Point mutations in a minibinder against a Spirochaetia thioesterase

The starting design was a 75-residue minibinder that lay with its β-strands against a thioesterase from Spirochaetia. All structures and binding effects described here came from computation rather than experiment.

Target sequence, possibly a single domain of the protein: MSHSNLEKYPEYMVRIRFPDCDPFGHLNNGRYLDYFITAREEHVQEHYGLNLFGQRFSDQNWVVRQSMVSHLLPARMNDQVCIQTRLIGYSRSSLLVEGIMLDQSKEKVLAVSWVDLRYISLSGGRPVKHEDDLMEIFESVHVPADFHFGLEKNRIRDIRRAQAA

Starting binder sequence: GYVVKTRINGRNLVVEVIDEEDGYTVKVYVLYDEDEGKTYIIVDKDDDEMSPELYAAMLAIALIIVLIFLYYVRR

The two are predicted to dock like this:
């Protein structure tokens, strides 16, 4: 498959599970990142052939440098939600991944995440460079966005506008 | 040499300067906050191992582009 055909906007539906919820039946705020990271892990394996638990990434892998979740509307127990992920930034040694959690009809934005990842040698504890084949994937699936930590409100506005269109 | 990528969206600009030899990257964001009516300029350096001289050169290239953009946007 040519890299020009790689999915830029992977998504999947997931049900909010009872053990992840607080006593009022809402997804616990501390569990949102788990849902986003799990979705991205599945998206990169399914769409880009990157198995983060495989032998290739046993020593060189991505670790989270920082993360943010903006909670906009509650995700409720037993709801089906749609989680979309996209690569909004990359460099030789870093990735910036955006996750968008939508209701089942994809009309309402429930939460948005941003995860800044660094490619490292786990044994060496130091940053390393993405191999050329990885950089080719990132270039082909990159979807630039006007986002920086601390200015997420502008990005959320853009996301909501795109959903309403 | 250097590769320079720019992205303009209204009052927003992202400049990315990439060192071709090693792939080090300097990004400069010019982001307009509609709620506050303020423009923020944010510099991201890709790798702490970049020499200060290389960083300064790449940043200078990016800031020239930012200044030109700001001059024309605010006319």
């Amino acid at each position: 498959m040519s890299h020009s055909n790689l999915e830029k906007y992977p998504e999947y539906m997931v049900r909010i599970r009872f053990p992840d919820c607080d006593p009022f039946g809402h997804l616990n705020n501390g569990r949102y990142l788990d849902y986003f990271i799990t979705a991205r892990e599945e998206h990169v394996q399914e769409h880009y052939g990157l198995n983060l638990f495989g032998q290739r990434f046993s020593d060189q892998n991505w670790v989270v440098r920082q993360s943010m979740v903006s909670h906009l509307l509650p995700a409720r127990m037993n709801d089906q939600v749609c989680i979309q992920t996209r690569l909004i930034g990359y460099s030789r040694s870093s990735l910036l991944v955006e996750g968008i959690m939508l209701d089942q009809s994809k009309e309402k934005v429930l939460a948005v995440s941003w995860v800044d990842l660094r490619y490292i040698s786990l044994s060496g504890g130091r940053p390393v460079k993405h191999e050329d084949d990885l950089m080719e994937i990132f270039e082909s699936v990159h979807v630039p966005a006007d986002f920086h930590f601390g200015l997420e409100k502008n990005r959320i506005r853009d996301i909501r506008r795109a959903q309403a269109a | 040499g250097y590769v320079v990528k720019t992205r303009i969206n209204g009052r927003n600009l992202v400049v990315e300067v990439i060192d071709e030899e090693d792939g080090y990257t300097v990004k400069v964001y010019v982001l307009y906050d509609e709620d506050e009516g303020k423009t923020y300029i944010i510099v991201d350096k890709d790798d702490d191992e970049m020499s200060p001289e290389l960083y300064a050169a790449m940043l200078a290239i990016a800031l020239i582009i930012v200044l030109i953009f700001l001059y024309y946007v605010r006319r």

The binder's strands met a target loop that included Pro144, Asp146, His148 and Leu151. Binder Glu34 and Asp35 paired with target Arg157 on a neighbouring helix, while other binder loops reached target Ser91, Arg118 and Lys129. Each mutant was compared with its parent, the best design up to that point.

Mutating aspartate 44 to glutamate, in the binder's fourth strand, was predicted to be harmful. Asp44 had hydrogen-bonded to target His148 and rested against it, whereas Glu44 only grazed it. The charge was the same, so the extra methylene probably carried the carboxylate out of position.

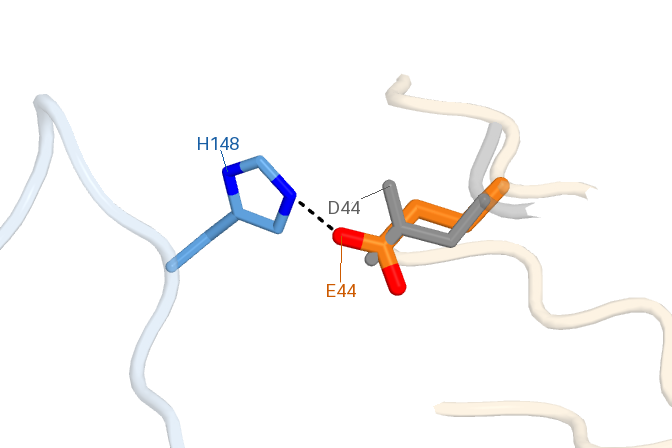
Aspartate 44 to glutamate beside target His148, with the old side chain in gray, the new one in orange and target residues in blue. The close-ups each come from a single predicted structure, whose polar contacts are dashed; the text follows the consensus of the predictions, so the two can differ.

Changing glutamate 16 to arginine, in the second strand, raised predicted affinity. Glu16 had hardly reached target Tyr90, but Arg16 lay against both Tyr90 and His142, plausibly because its long chain and flat guanidinium suit aromatic rings. Binder Tyr24 also gained contact with target Lys129, although several contacts elsewhere were lost. This mutant became the parent.

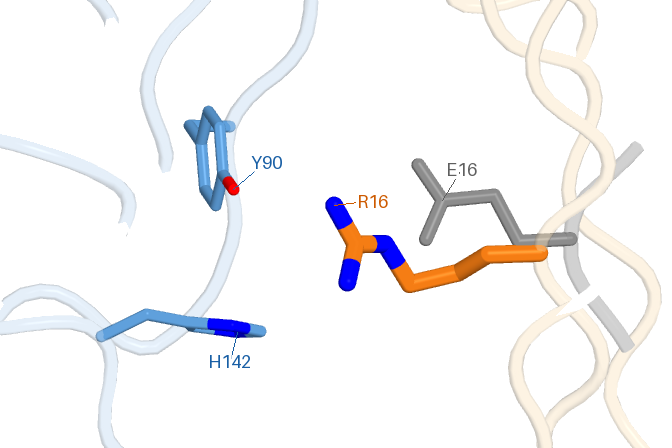
Glutamate 16 to arginine, with target Tyr90 and His142.

The mutation of arginine 7 to isoleucine, in the first strand, was predicted to be beneficial. Arg7 had touched target Pro144 and formed a salt bridge with Asp146. Ile7 gave up the bridge but fitted against Pro144, Ala145 and Asp146. Binder Asn9 and Val14 also closed onto Asp146, and Asn9 gained a hydrogen bond to target Asp158. A compact hydrophobic side chain seemed to let the strands sit more snugly on the loop. Ile7 was carried forward with Arg16.

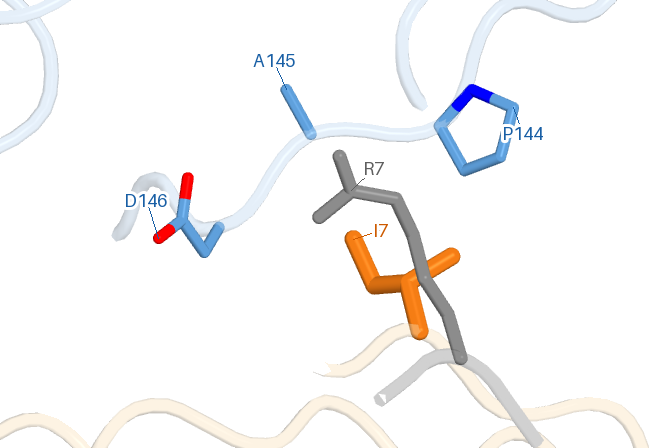
Arginine 7 to isoleucine, with target Pro144, Ala145 and Asp146.

With glycine 23 changed to aspartate, in the third strand, the binder was predicted to bind much worse. Gly23 had only brushed target Ser91, Arg92 and Met135. Asp23 pressed against Arg92, but binder Asp47 lost its contact with that residue and binder Thr25 came away from Ser91. The added side chain may have disturbed a close fit.

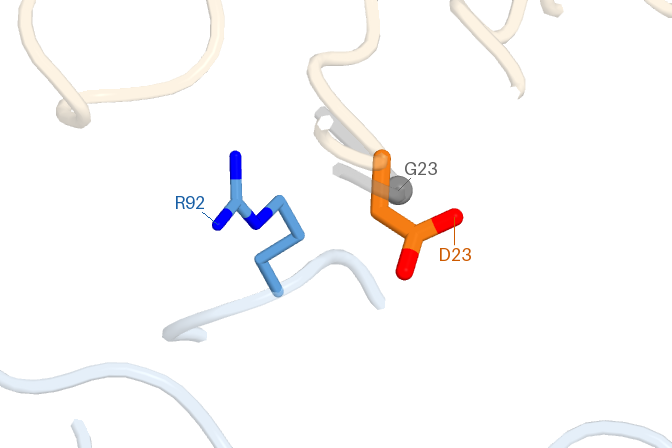
Glycine 23 to aspartate, with target Arg92.

Aspartate 44 to glutamate, tried again on the current parent, was inferior by the score. The hydrogen bond to target His148 once more gave way to a glancing contact, which supported the idea that side-chain length mattered here.

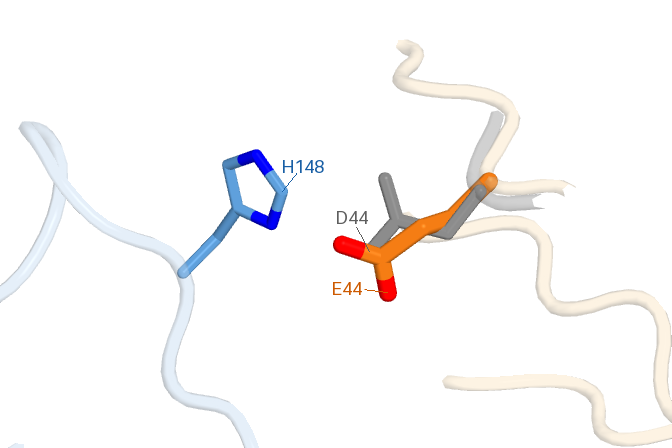
Aspartate 44 to glutamate in the parent carrying Ile7 and Arg16, with target His148.

Converting glutamate 49 to proline, in the loop after the fourth strand, was predicted to be strongly deleterious. Glu49 had made only marginal contact with target Ser93 and Lys129, and Pro49 made no consistent contact. Nearby, binder Asp47 exchanged its hydrogen bonds to target Ser91 and the Arg92 backbone for salt bridges with Arg65 and Arg118. Proline restricts the backbone and may have reshaped the loop unfavorably.

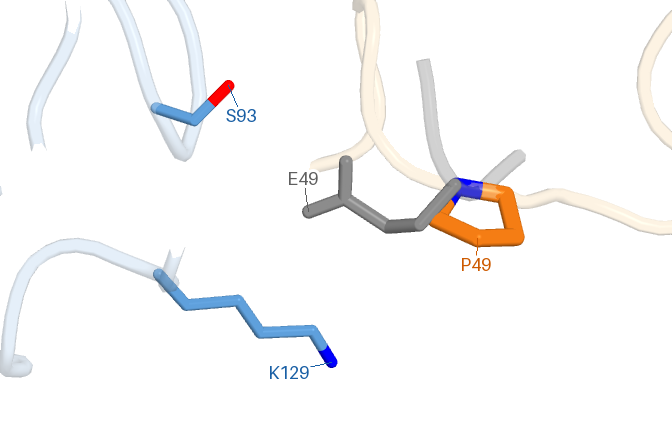
Glutamate 49 to proline, with target Ser93 and Lys129.

When leucine 31 was changed to valine, in the third strand, predicted affinity fell sharply. Leu31 had spanned target Asp146, His148 and Leu151, but the shorter valine reached only Leu151. Binder Ile7, Asn9 and Asn12 also stopped packing against Asp146, suggesting that the leucine helped seat its neighbours.

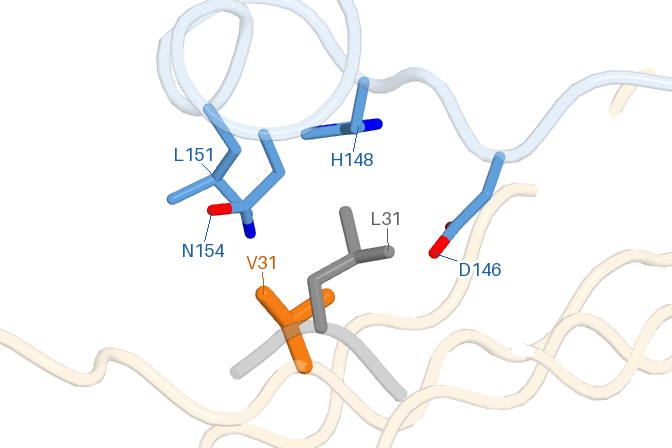
Leucine 31 to valine, with target Asp146, His148, Leu151 and Asn154.

Leucine 31 to lysine was predicted to be very harmful. Lys31 kept the contact with target Leu151 and formed a salt bridge with Asp146, but lost His148. Binder Ile7 and Asn9 drew away from Asp146, and Asn9 lost its hydrogen bond to it. The charge pair apparently could not replace leucine's branched, nonpolar bulk.

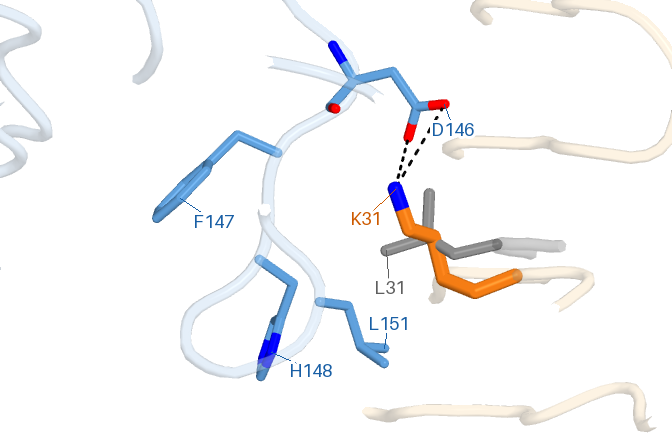
Leucine 31 to lysine, with target Asp146, Phe147, His148 and Leu151.

The mutant carrying leucine 31 to alanine was far inferior by the score. Of the leucine's target partners, Ala31 retained only Leu151. Binder Ile7 and Asn9 again lost their packing on Asp146, although binder Tyr29 picked up target Phe147. Together, the substitutions suggested that this site needed both the reach and the shape of leucine.

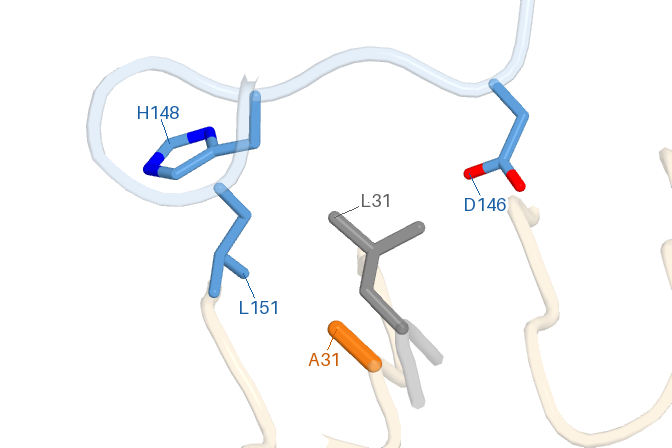
Leucine 31 to alanine, with target Asp146, His148 and Leu151.

Changing arginine 16 to leucine was predicted to be deleterious. In this parent, Arg16 lay against target His142 and hydrogen-bonded to it. Leu16, which is shorter and has no polar group, scarcely met His142 or Tyr90. Binder Asp46 found new hydrogen bonds to target Ser93 and Ser94, but binder Asp22 lost its salt bridge with Lys129.

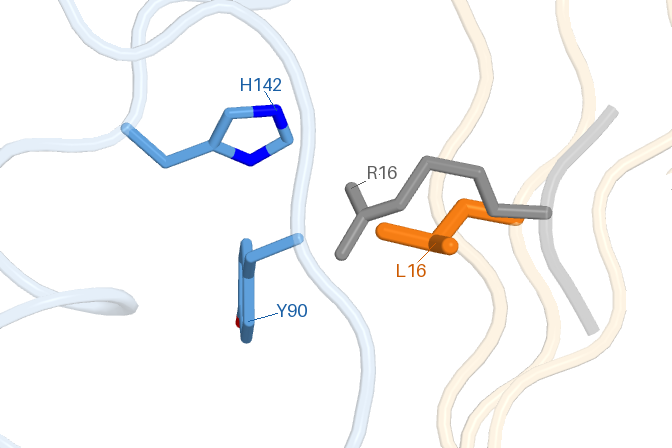
Arginine 16 to leucine, with target Tyr90 and His142.

Arginine 16 to isoleucine lowered predicted affinity. Ile16 merely skimmed target His142 and Pro144, the hydrogen bond disappeared, and binder Ile7 lost contact with Asp146. Since glutamate, leucine and isoleucine all fared worse than arginine, the position appeared to favor a long hydrogen-bond donor.

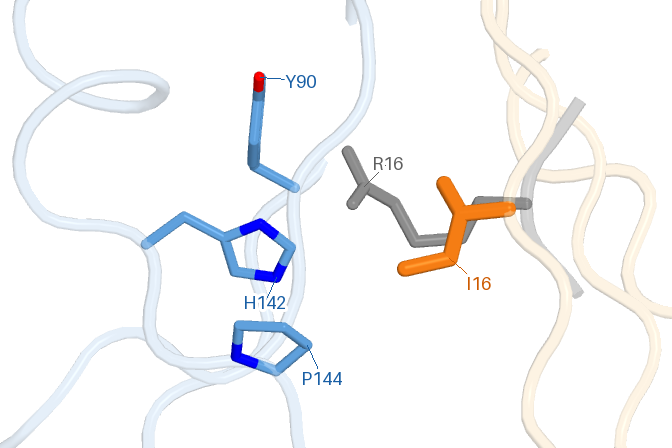
Arginine 16 to isoleucine, with target Tyr90, His142 and Pro144.

The mutation of aspartate 44 to leucine was predicted to be highly deleterious. The mutant could not be placed reliably on the target, so its contacts were unknown. Leucine resembles aspartate in shape but cannot make the side-chain hydrogen bond to target His148. Taken with the glutamate results, this pointed to a need for a short polar group.

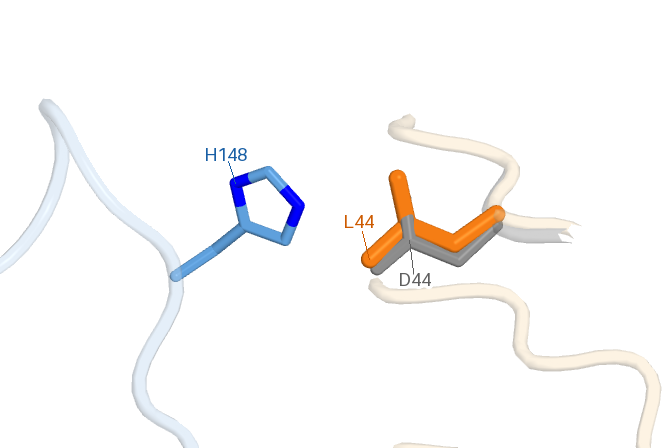
Aspartate 44 to leucine, with the mutant laid onto the parent's pose beside target His148.

With glycine 23 changed to serine, the binder was predicted to bind far worse. No dependable binding position emerged, so contacts could not explain the loss. Both serine and aspartate had been poorly tolerated, perhaps because there was little room beside target Arg92 or because the backbone needed a conformation that favors glycine.

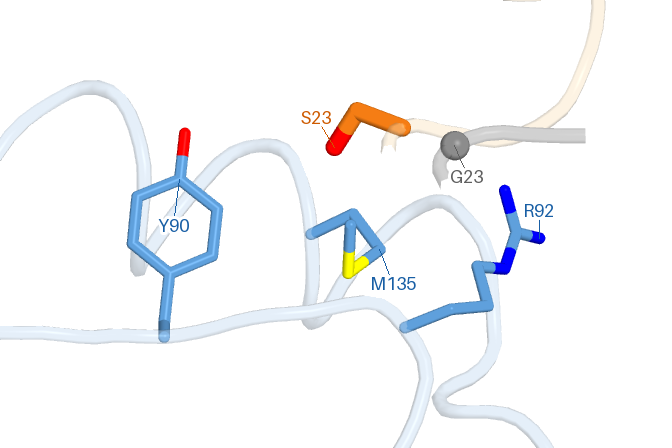
Glycine 23 to serine, with the mutant laid onto the parent's pose near target Tyr90, Arg92 and Met135.

Mutating aspartate 46 to leucine, in the loop after the fourth strand, was predicted to be helpful. Asp46 had rested on target Ser91 and made a backbone hydrogen bond to Arg118. Leu46 kept only the Ser91 contact, and binder Thr25 lost its own contact with that serine. The contacts did not account for the gain, although removing an unpaired charge from the interface may have contributed. This mutant became the parent.

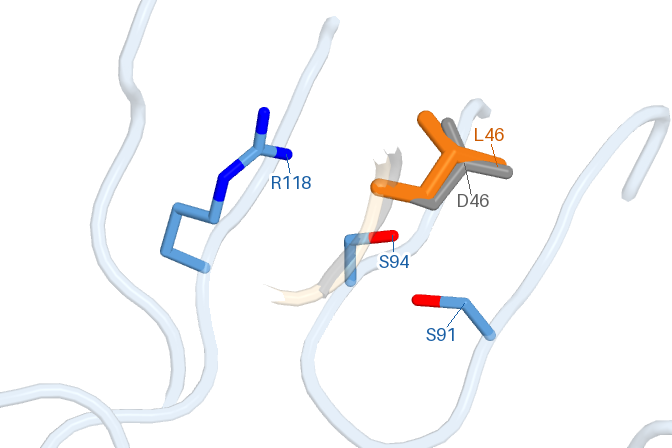
Aspartate 46 to leucine, with target Ser91, Ser94 and Arg118.

When tyrosine 24 was changed to aspartate, in the third strand, predicted affinity fell steeply. Tyr24 had lain against target Arg92 and Lys129, whose long side chains offer a good surface for an aromatic ring. Asp24 engaged neither and only grazed Tyr90 and Ser91. Binder Asp22 switched its salt bridge from Lys129 to Arg92, and binder Arg16 no longer packed against His142.

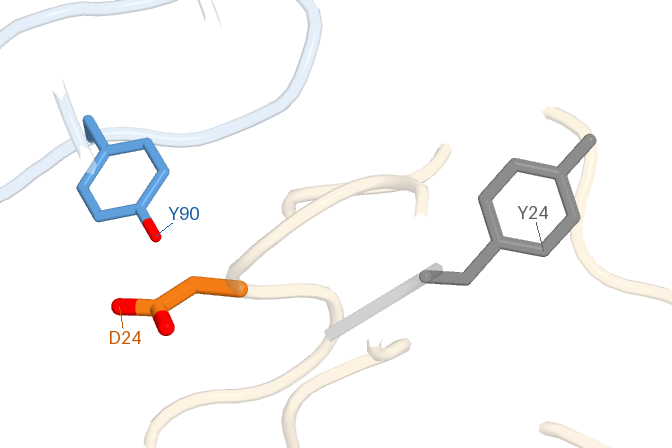
Tyrosine 24 to aspartate near target Tyr90, with the parent binder laid onto the mutant's pose.

Tyrosine 24 to valine was predicted to be severely harmful. Val24 likewise left target Arg92 and Lys129 for faint contact with Tyr90 and Ser91. Binder Asp22 lost its bonds to Arg92 and Lys129, and binder Asp47 its hydrogen bond to Ser91, although binder Glu49 now paired with Lys129. Neither a small charged nor a small nonpolar residue served here, suggesting that the ring's broad surface mattered.

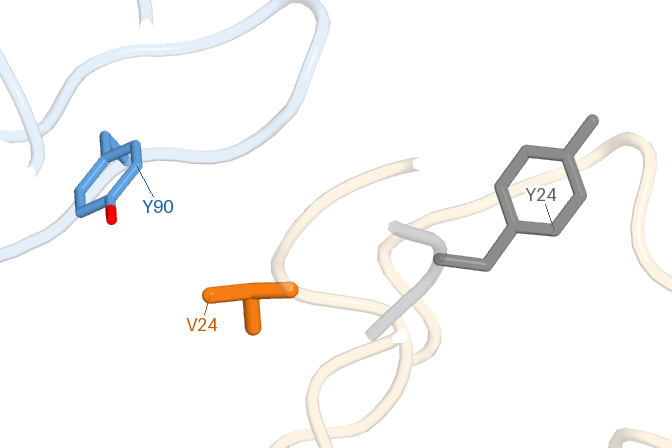
Tyrosine 24 to valine near target Tyr90, with the parent binder laid onto the mutant's pose.

The best design overall combined arginine 7 to isoleucine, glutamate 16 to arginine and aspartate 46 to leucine. It was predicted to bind much better than the starting design, and its interface was modelled with confidence.

Final binder sequence: GYVVKTIINGRNLVVRVIDEEDGYTVKVYVLYDEDEGKTYIIVDKLDDEMSPELYAAMLAIALIIVLIFLYYVRR

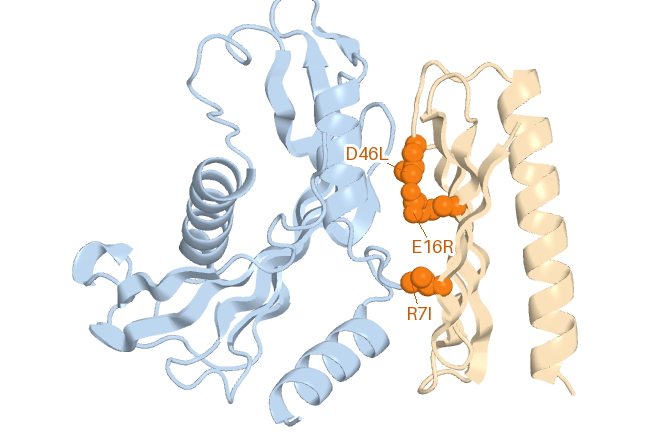
The final complex, with the target in pale blue, the binder in pale orange and the side chains that differ from the start as orange spheres.

Along the target loop from His142 to Leu151, the predictions favored close packing combined with well-placed hydrogen bonds. The binder did best with a compact hydrophobic isoleucine at 7 over Pro144 to Asp146, leucine at 31 against Asp146 and Leu151, a long arginine at 16 for His142, and a short aspartate at 44 for His148. Around target Ser91, Arg92 and Lys129, they favored glycine at binder position 23, a large aromatic tyrosine at 24 and leucine over aspartate at 46. Binder Asn9, Asn12 and Asp47 supplied further hydrogen bonds, and Glu34 and Asp35 paired with target Arg157 and Lys153, but these positions were not varied.

The predictions disfavored adding a side chain at 23, shrinking 24 or 31, putting short nonpolar residues at 16, lengthening 44 or making it nonpolar, and placing proline at 49. They also argued against pursuing a salt bridge to target Asp146 at the cost of packing, since a nonpolar side chain outperformed a basic one at both 7 and 31.